Reshaping an antibody interface against a bacterial nucleotidyltransferase

The starting design is an antibody Fv, a paired heavy and light variable domain, that sits across helices and loops of its target, a bacterial nucleotidyltransferase. Nothing here comes from measurement: every structure and every outcome is a prediction.

Target sequence: MIDISSLKKAAASLERAVSRAKQSPRDTELRDAVIQRFECTYELCWKMLKRQLEAESANPSEIDGLSFKDLLRQGAERGIVRDVEVWFVYRDQRNITAHVYDEKKAASVYQTACQFLEDAQLLLKALEGRQK

Starting design: VH: EVKLHQSGAELVNPGASVKISCKAPGYYILFALLEWVKQRPGHGLEWIGEIFAFSGYINYNEKFKDKATFTADTSSNTAYMQLSSLTSDDSAVYYCAKDYFGYWGQGTTVTVSS VL: DIELTQSPSSMYASLGERVTITCKASQDINNKLNWFQQKPGKSPKTLIYHATKLDDGVPSRFSGSGSGQDYSLIISSLEFEDMGIYYCLQMASPTLTFGGGTKLELK

Predicted starting complex, target first:
Amino acid sequence: MIDISSLKKAAASLERAVSRAKQSPRDTELRDAVIQRFECTYELCWKMLKRQLEAESANPSEIDGLSFKDLLRQGAERGIVRDVEVWFVYRDQRNITAHVYDEKKAASVYQTACQFLEDAQLLLKALEGRQK
Amino acid sequence: EVKLHQSGAELVNPGASVKISCKAPGYYILFALLEWVKQRPGHGLEWIGEIFAFSGYINYNEKFKDKATFTADTSSNTAYMQLSSLTSDDSAVYYCAKDYFGYWGQGTTVTVSS
Amino acid sequence: DIELTQSPSSMYASLGERVTITCKASQDINNKLNWFQQKPGKSPKTLIYHATKLDDGVPSRFSGSGSGQDYSLIISSLEFEDMGIYYCLQMASPTLTFGGGTKLELK
Repeated sequence: MIDISSLKKAAASLERAVSRAKQSPRDTELRDAVIQRFECTYELCWKMLKRQLEAESANPSEIDGLSFKDLLRQGAERGIVRDVEVWFVYRDQRNITAHVYDEKKAASVYQTACQFLEDAQLLLKALEGRQK
Repeated sequence: EVKLHQSGAELVNPGASVKISCKAPGYYILFALLEWVKQRPGHGLEWIGEIFAFSGYINYNEKFKDKATFTADTSSNTAYMQLSSLTSDDSAVYYCAKDYFGYWGQGTTVTVSS
Repeated sequence: DIELTQSPSSMYASLGERVTITCKASQDINNKLNWFQQKPGKSPKTLIYHATKLDDGVPSRFSGSGSGQDYSLIISSLEFEDMGIYYCLQMASPTLTFGGGTKLELK
């Protein structure tokens, strides 16, 4: 059993931000809110995946040592992660989110964040089902 | 650097329709705000409108609402602008652009024969 | 619609000269103005976002200034590759509008 409440709150916050921003696509303040919540929700997805795999493993220290790539592959093998390759895209885009000063980069991260929401919700749903 | 790729030049008869495509390799057009622009010699640049397929948001310049129709096909990752009831005034170069005009297509020349 | 009036409509300038192109809006557009350069046979290219922000890869001799209704694009020292047509665009209203353009030719 792991505590996924922070991820649940972050995913809900991201969903509200995306819903608002998509109706006003030229509003840069709404876009920036989506970017910020994407960064937070992405980090929580990764942390909760790791904690879930540790809780399910007979040897949690093996999970602690996994690379990001191997962690995602194990998540996919267990039906928690839908598409490993797209999560590398999310990571790359997360890595440029801090202090986005370029409109082109901000637009790119925003577009990725809109796509990411569905995968975050699927991950959250998979984690929720495993707490029972 | 990302480039938008538009369909090739069109020579069409008056009264016909034409459909111009715009692709953004490496990006999902579903999540991009796409702009369409007309350029005629002597008339400069005119904004036709924009589409954000993710929300179904479409905003036409009132001048073009009965001329242009925007669609997007997410399976082919392609945006389209259809121009209907063509006249000589529609002979122009048409551009797609994305991300606050940060990226532009190469342009599509439409020539309406007289 | 918000009208943008560019001045001059065309001009000649010498290499090394300071060039100023103006764009006047029919109402306050709160710095929601972009500048573009278009060379012959090419697509427009963004120079300036939000009245003053230089796009990546644009030479530092370009700058934007202004507020409210009055905006300027400045080339501090004209170079040969700066010839072309310059446009302003306002993004303050639901209907976006371009200025009429300024053709810049080498004297």

Binder residues carry H: or L: for the heavy or light chain, and target residues have no prefix. Numbering runs sequentially along each chain and follows no antibody scheme.

The first heavy-chain loop lies against the target helix bearing Q111, C114 and Q115, while the second covers V18, K22 and P25. Both chains surround R26, which forms a salt bridge with H:E50 and hydrogen bonds with the backbone of the third light-chain loop. Elsewhere, L:Y49 and L:H50 meet E103, and L:D55 pairs with K104. Each trial alters the best design so far, called the working design.

Q: The first trial is H:Y28→F/H:F31→Y. H:Y28 rests on Q115, and H:F31 lies across Q111, C114 and Q115. Would this variant be expected to bind less well than the starting design?

A: No, better binding is expected, and both changes are kept. H:F28 has no consistent contact here, while H:Y31 keeps the old ring's neighbours. Its added hydroxyl may suit these glutamine-rich surroundings, but the contacts do not explain the gain, and neither change can be credited alone.

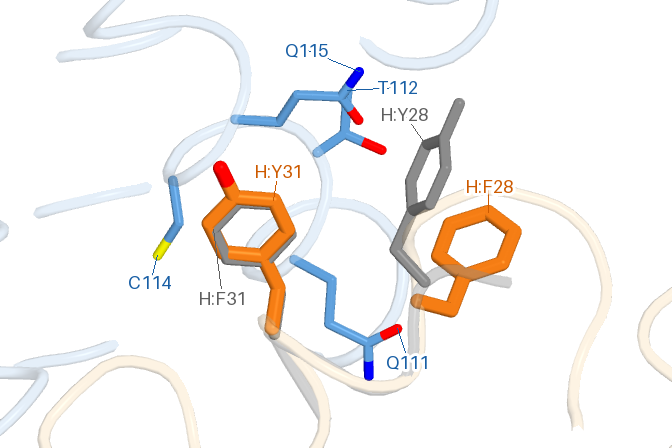
H:F31→Y and H:Y28→F beside Q111, C114 and Q115, with old side chains in gray, new ones in orange and target residues in blue. Each close-up shows one of several predicted models, with close polar atoms joined by dashes; the text counts only contacts that most of the models share.

Q: Say we engineer H:F28→W/H:Y103→A into the binder. H:F28 has no regular partner, and H:Y103 lies against K104. Is the prediction a gain, a loss or no real change in binding?

A: A large predicted loss, so the working design stands. H:W28 reaches Q115, but H:A103 loses touch with K104. Taking a ring away from the lysine's long hydrocarbon stem is a plausible cause, though the bulky tryptophan could also contribute.

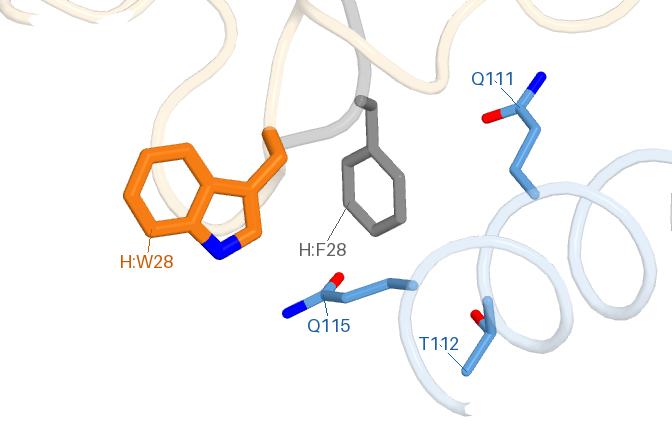
H:F28→W with target residues Q111, T112 and Q115.

Q: H:Y31→I/H:F52→W replaces the ring on Q111, C114 and Q115 and the ring on K22, P25 and Y110. Is this variant expected to be a poorer binder than the working design?

A: Yes, a poorer binder is expected, and the pair is dropped. H:I31 keeps the glutamines but loses C114, while H:W52 holds P25 and Y110 and trades K22 for C114. A branched side chain may cover the helix less well than a flat ring, or the larger tryptophan may fit awkwardly.

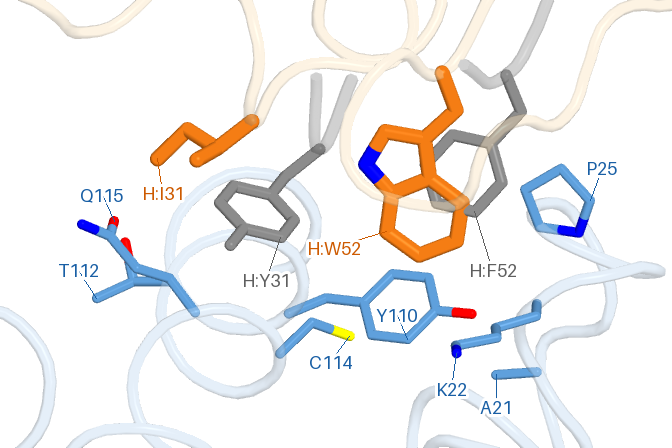
H:F52→W and H:Y31→I among K22, P25, Y110, C114 and Q115.

Q: H:G102→R puts a long, positive side chain on a glycine that only grazes K104 in the working design. How would you characterise the predicted outcome?

A: Severely impaired binding is predicted, and the glycine stays. The variant cannot be placed reliably on the target, so its contacts are unknown. Arginine might repel K104, crowd the interface or disturb a backbone shape that glycine allows.

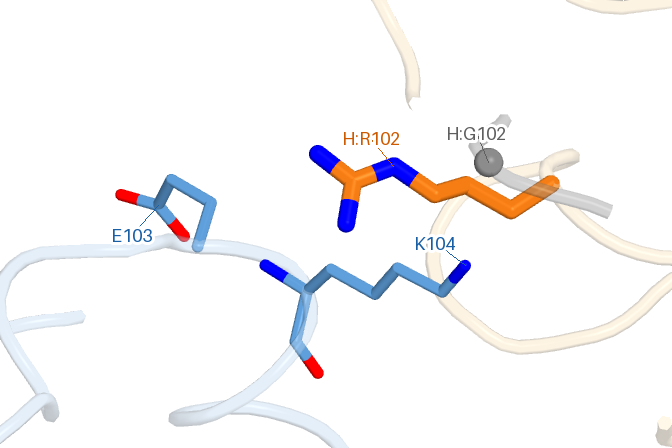
H:G102→R near target residues E103 and K104.

Q: L:Y49→W enlarges a framework ring that leans on E103. Is the variant predicted to be a weaker or stronger partner for the target?

A: Stronger, it appears from the model, and L:W49 joins the working design. It touches K104 as well as E103, so the broader ring probably covers more of their hydrocarbon stems. H:Y100 also shifts. It leaves A107 and a hydrogen bond to R31, and recovers its starting arrangement against R26, hydrogen bonded to the P25 backbone.

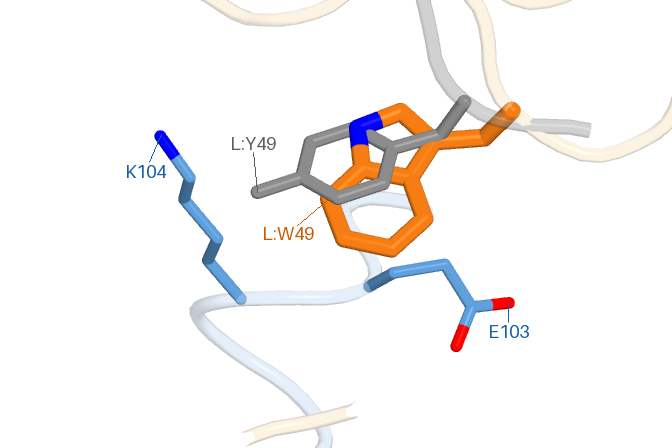
L:Y49→W alongside E103 and K104.

Q: H:F52 contacts K22, P25 and Y110, and L:D55 forms a salt bridge with K104. Does H:F52→N/L:D55→E weaken predicted binding?

A: Yes, it does, by a wide margin, and neither change is kept. No dependable bound arrangement emerges. Small, polar asparagine may be a poor match for the proline and tyrosine rings, and glutamate, though still negative, may be too long for the original salt bridge. The trial cannot separate these possibilities.

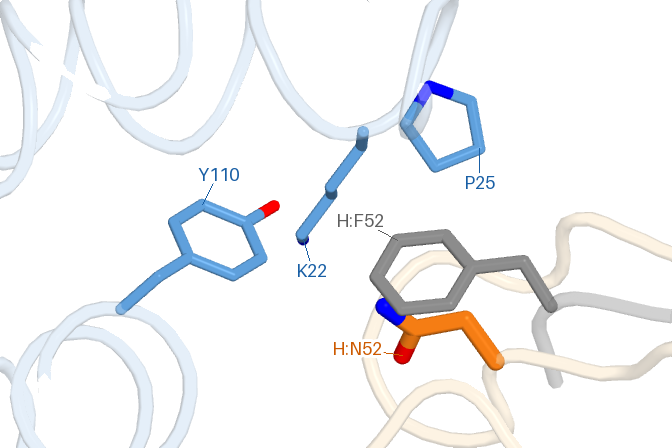
H:F52→N with target residues K22, P25 and Y110.

Q: H:Y31→G/H:F54→W removes the side chain covering Q111, C114 and Q115, and enlarges the one touching V18, K22 and C114. Would the variant be expected to bind less well than the working design?

A: Yes, much weaker binding is predicted, so the variant is set aside. H:G31 merely brushes Q111, and H:W54 keeps K22 and C114 but loses V18. Q111 gains a hydrogen bond to the H:F28 backbone and loses its bond to H:D99. Reduced packing at either changed position could account for the drop.

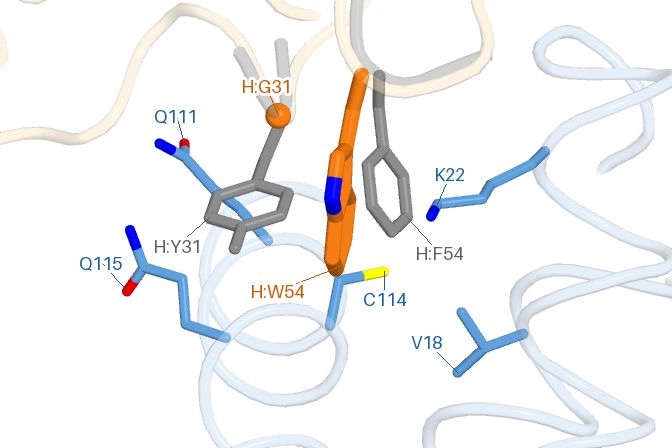
H:F54→W and H:Y31→G near V18, K22, Q111, C114 and Q115.

Q: Say we introduce H:Y31→S/L:D55→W, replacing the tyrosine on Q111, C114 and Q115 and the aspartate paired with K104. Gain, loss or no real change in computed binding?

A: A heavy predicted loss, and the working design is unchanged. The model does not settle on a trustworthy placement. Tryptophan cannot form the salt bridge, and serine offers far less surface than tyrosine, so either or both may be responsible.

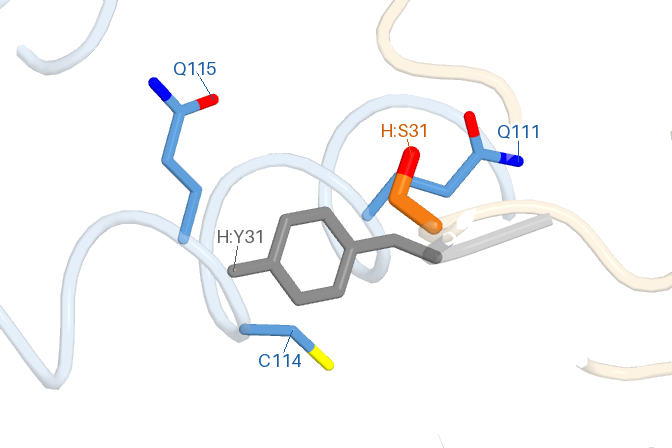
H:Y31→S beside Q111, C114 and Q115, with the variant laid onto the earlier design's pose.

Q: In H:F52→I/H:Y100→S, the outgoing phenylalanine touches K22, P25 and Y110, and the outgoing tyrosine rests on R26 and hydrogen bonds to the P25 backbone. Is the variant modelled as a poorer binder?

A: Yes, as a far poorer one, and it is discarded. H:I52 retains only P25, while H:S100 turns to touch and hydrogen bond with E103. H:A32 picks up Q111, but H:L33 loses R26, and H:F54 loses V18 and K22. Together the changes seem to loosen the hold around P25 and R26.

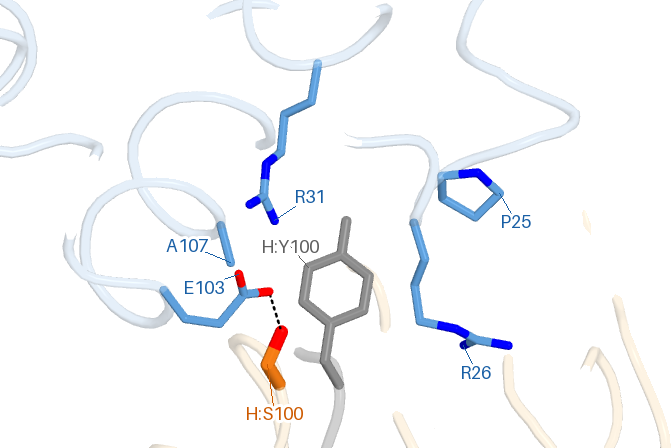
H:Y100→S among P25, R26, R31, E103 and A107.

Q: H:F52→V, made alone, puts a small branched side chain in place of the ring on K22, P25 and Y110. How would you characterise its modelled effect?

A: Impaired binding is predicted, so the change is not adopted. Valine still meets P25 but no longer K22 or Y110. It is hydrophobic like phenylalanine, which suggests that the cost comes from its shorter reach.

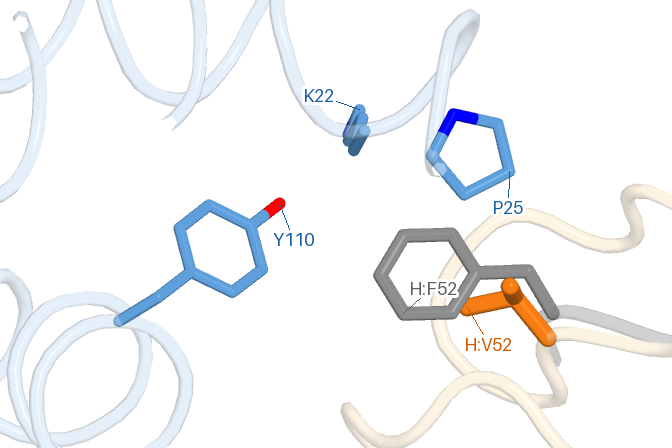
H:F52→V next to K22, P25 and Y110.

Q: H:L33→V/H:E50→R shortens a leucine lying on P25 and R26 and reverses the charge of R26's salt-bridge partner. Should we expect a weaker or stronger partner for the target?

A: Much weaker, the prediction suggests, and both changes are rejected. There is no reliable complex to inspect. An arginine facing R26 would probably replace attraction with repulsion, although the shorter valine may also leave a gap.

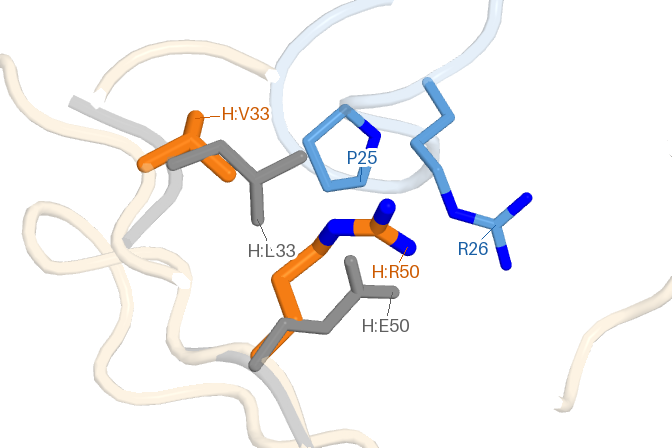
H:L33→V and H:E50→R beside P25 and R26, with the variant laid onto the earlier design's pose.

Q: H:L30 makes no lasting contact with the target, while H:F52 spans K22, P25 and Y110. Does H:L30→R/H:F52→V weaken predicted binding?

A: No, it is predicted to strengthen it, and both changes enter the working design. H:V52 again touches only P25, H:R30 just reaches E118, and the L:M91 backbone loses its hydrogen bond to R26. Since valine alone does worse in the same background, the gain points to the arginine. Attraction to the negative E118 is a possible reason, but so light a contact leaves that uncertain.

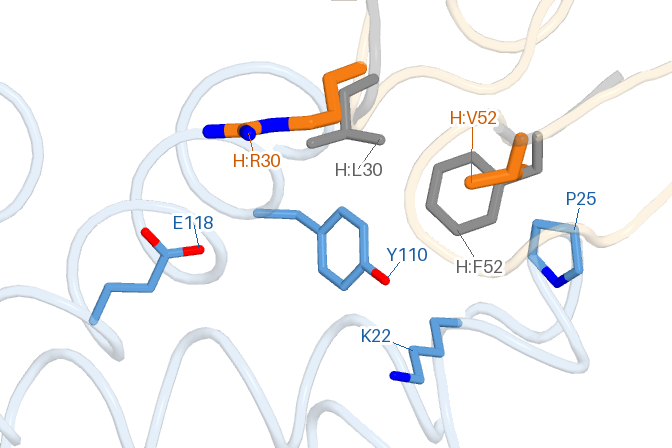
H:F52→V and H:L30→R with K22, P25, Y110 and E118.

Q: H:A32→L enlarges a residue that only skims Q111. Would this variant be expected to bind less well than the working design?

A: Yes, weaker binding is predicted, and alanine is retained. H:L32 settles against Q111, H:Y100 gains A107, and E118 forms a salt bridge with H:R30 and a hydrogen bond with H:Y31. However, Q111 loses its packing with H:Y31 and a hydrogen bond with H:K98, and H:Y100 releases the P25 backbone. The leucine seems to displace interactions worth more than those it brings.

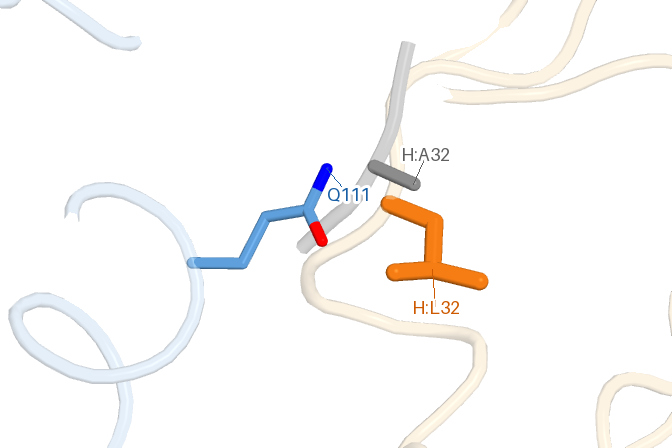
H:A32→L beside target residue Q111.

Q: Say we engineer in H:S55→G. The serine lies against K22 and hydrogen bonds to that residue's backbone, while its own backbone bonds to Q23. Gain, loss or no real change in predicted binding?

A: No real change, so the working design keeps its serine. Glycine makes only glancing contact with K22. Elsewhere, L:K53 gains a hydrogen bond to the Y101 backbone, and the L:S93 backbone loses its bond to R26. The serine's bonds may be worth little more than bonds to water, or the rearrangement may compensate.

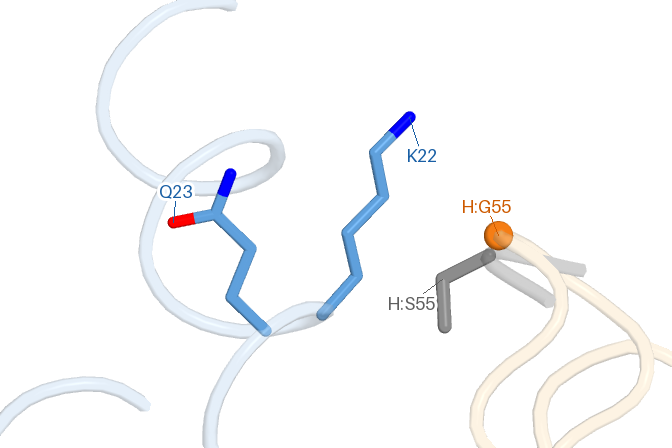
H:S55→G near K22 and Q23.

The best design overall comes from the twelfth trial and carries H:Y28→F/H:L30→R/H:F31→Y/H:F52→V/L:Y49→W. It is predicted to bind far better than the start, with a confidently modelled interface in which H:F28 rests on Q115.

Final design: VH: EVKLHQSGAELVNPGASVKISCKAPGYFIRYALLEWVKQRPGHGLEWIGEIVAFSGYINYNEKFKDKATFTADTSSNTAYMQLSSLTSDDSAVYYCAKDYFGYWGQGTTVTVSS VL: DIELTQSPSSMYASLGERVTITCKASQDINNKLNWFQQKPGKSPKTLIWHATKLDDGVPSRFSGSGSGQDYSLIISSLEFEDMGIYYCLQMASPTLTFGGGTKLELK

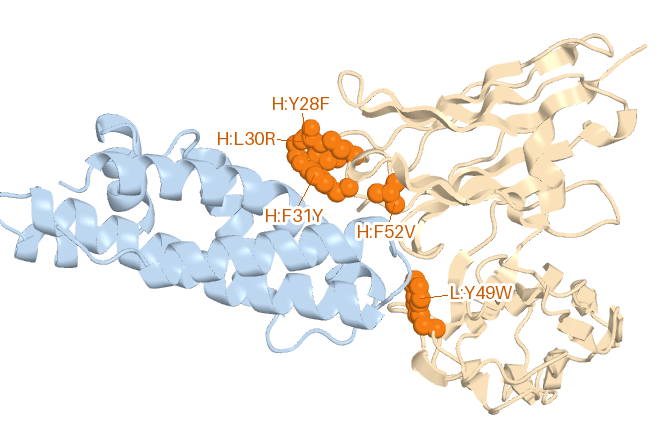
The whole final complex, with the target in pale blue, the binder in pale orange and side chains that differ from the start as orange spheres.

What, then, does this target want? The predictions favor acidic partners for its basic residues, H:E50 for R26 and L:D55 for K104, with packing around each pair. H:L33 and H:Y100 supply that packing near P25 and R26, while the rings of L:W49 and H:Y103 flank K104. Along the helices, they favor tyrosine at H:31, phenylalanine at H:54, a small residue at H:32 and arginine at H:30, near E118. Position H:52 seems to suit a hydrophobic side chain on P25: phenylalanine beats valine in a direct comparison, but valine serves when H:R30 is present. H:S55 appears dispensable.

The predictions argue against arginine at H:102 and leucine at H:32, each tested alone. Less directly, because the evidence comes from paired changes, they discourage disturbing the salt bridges to R26 and K104 or removing the rings at H:31, H:100 and H:103.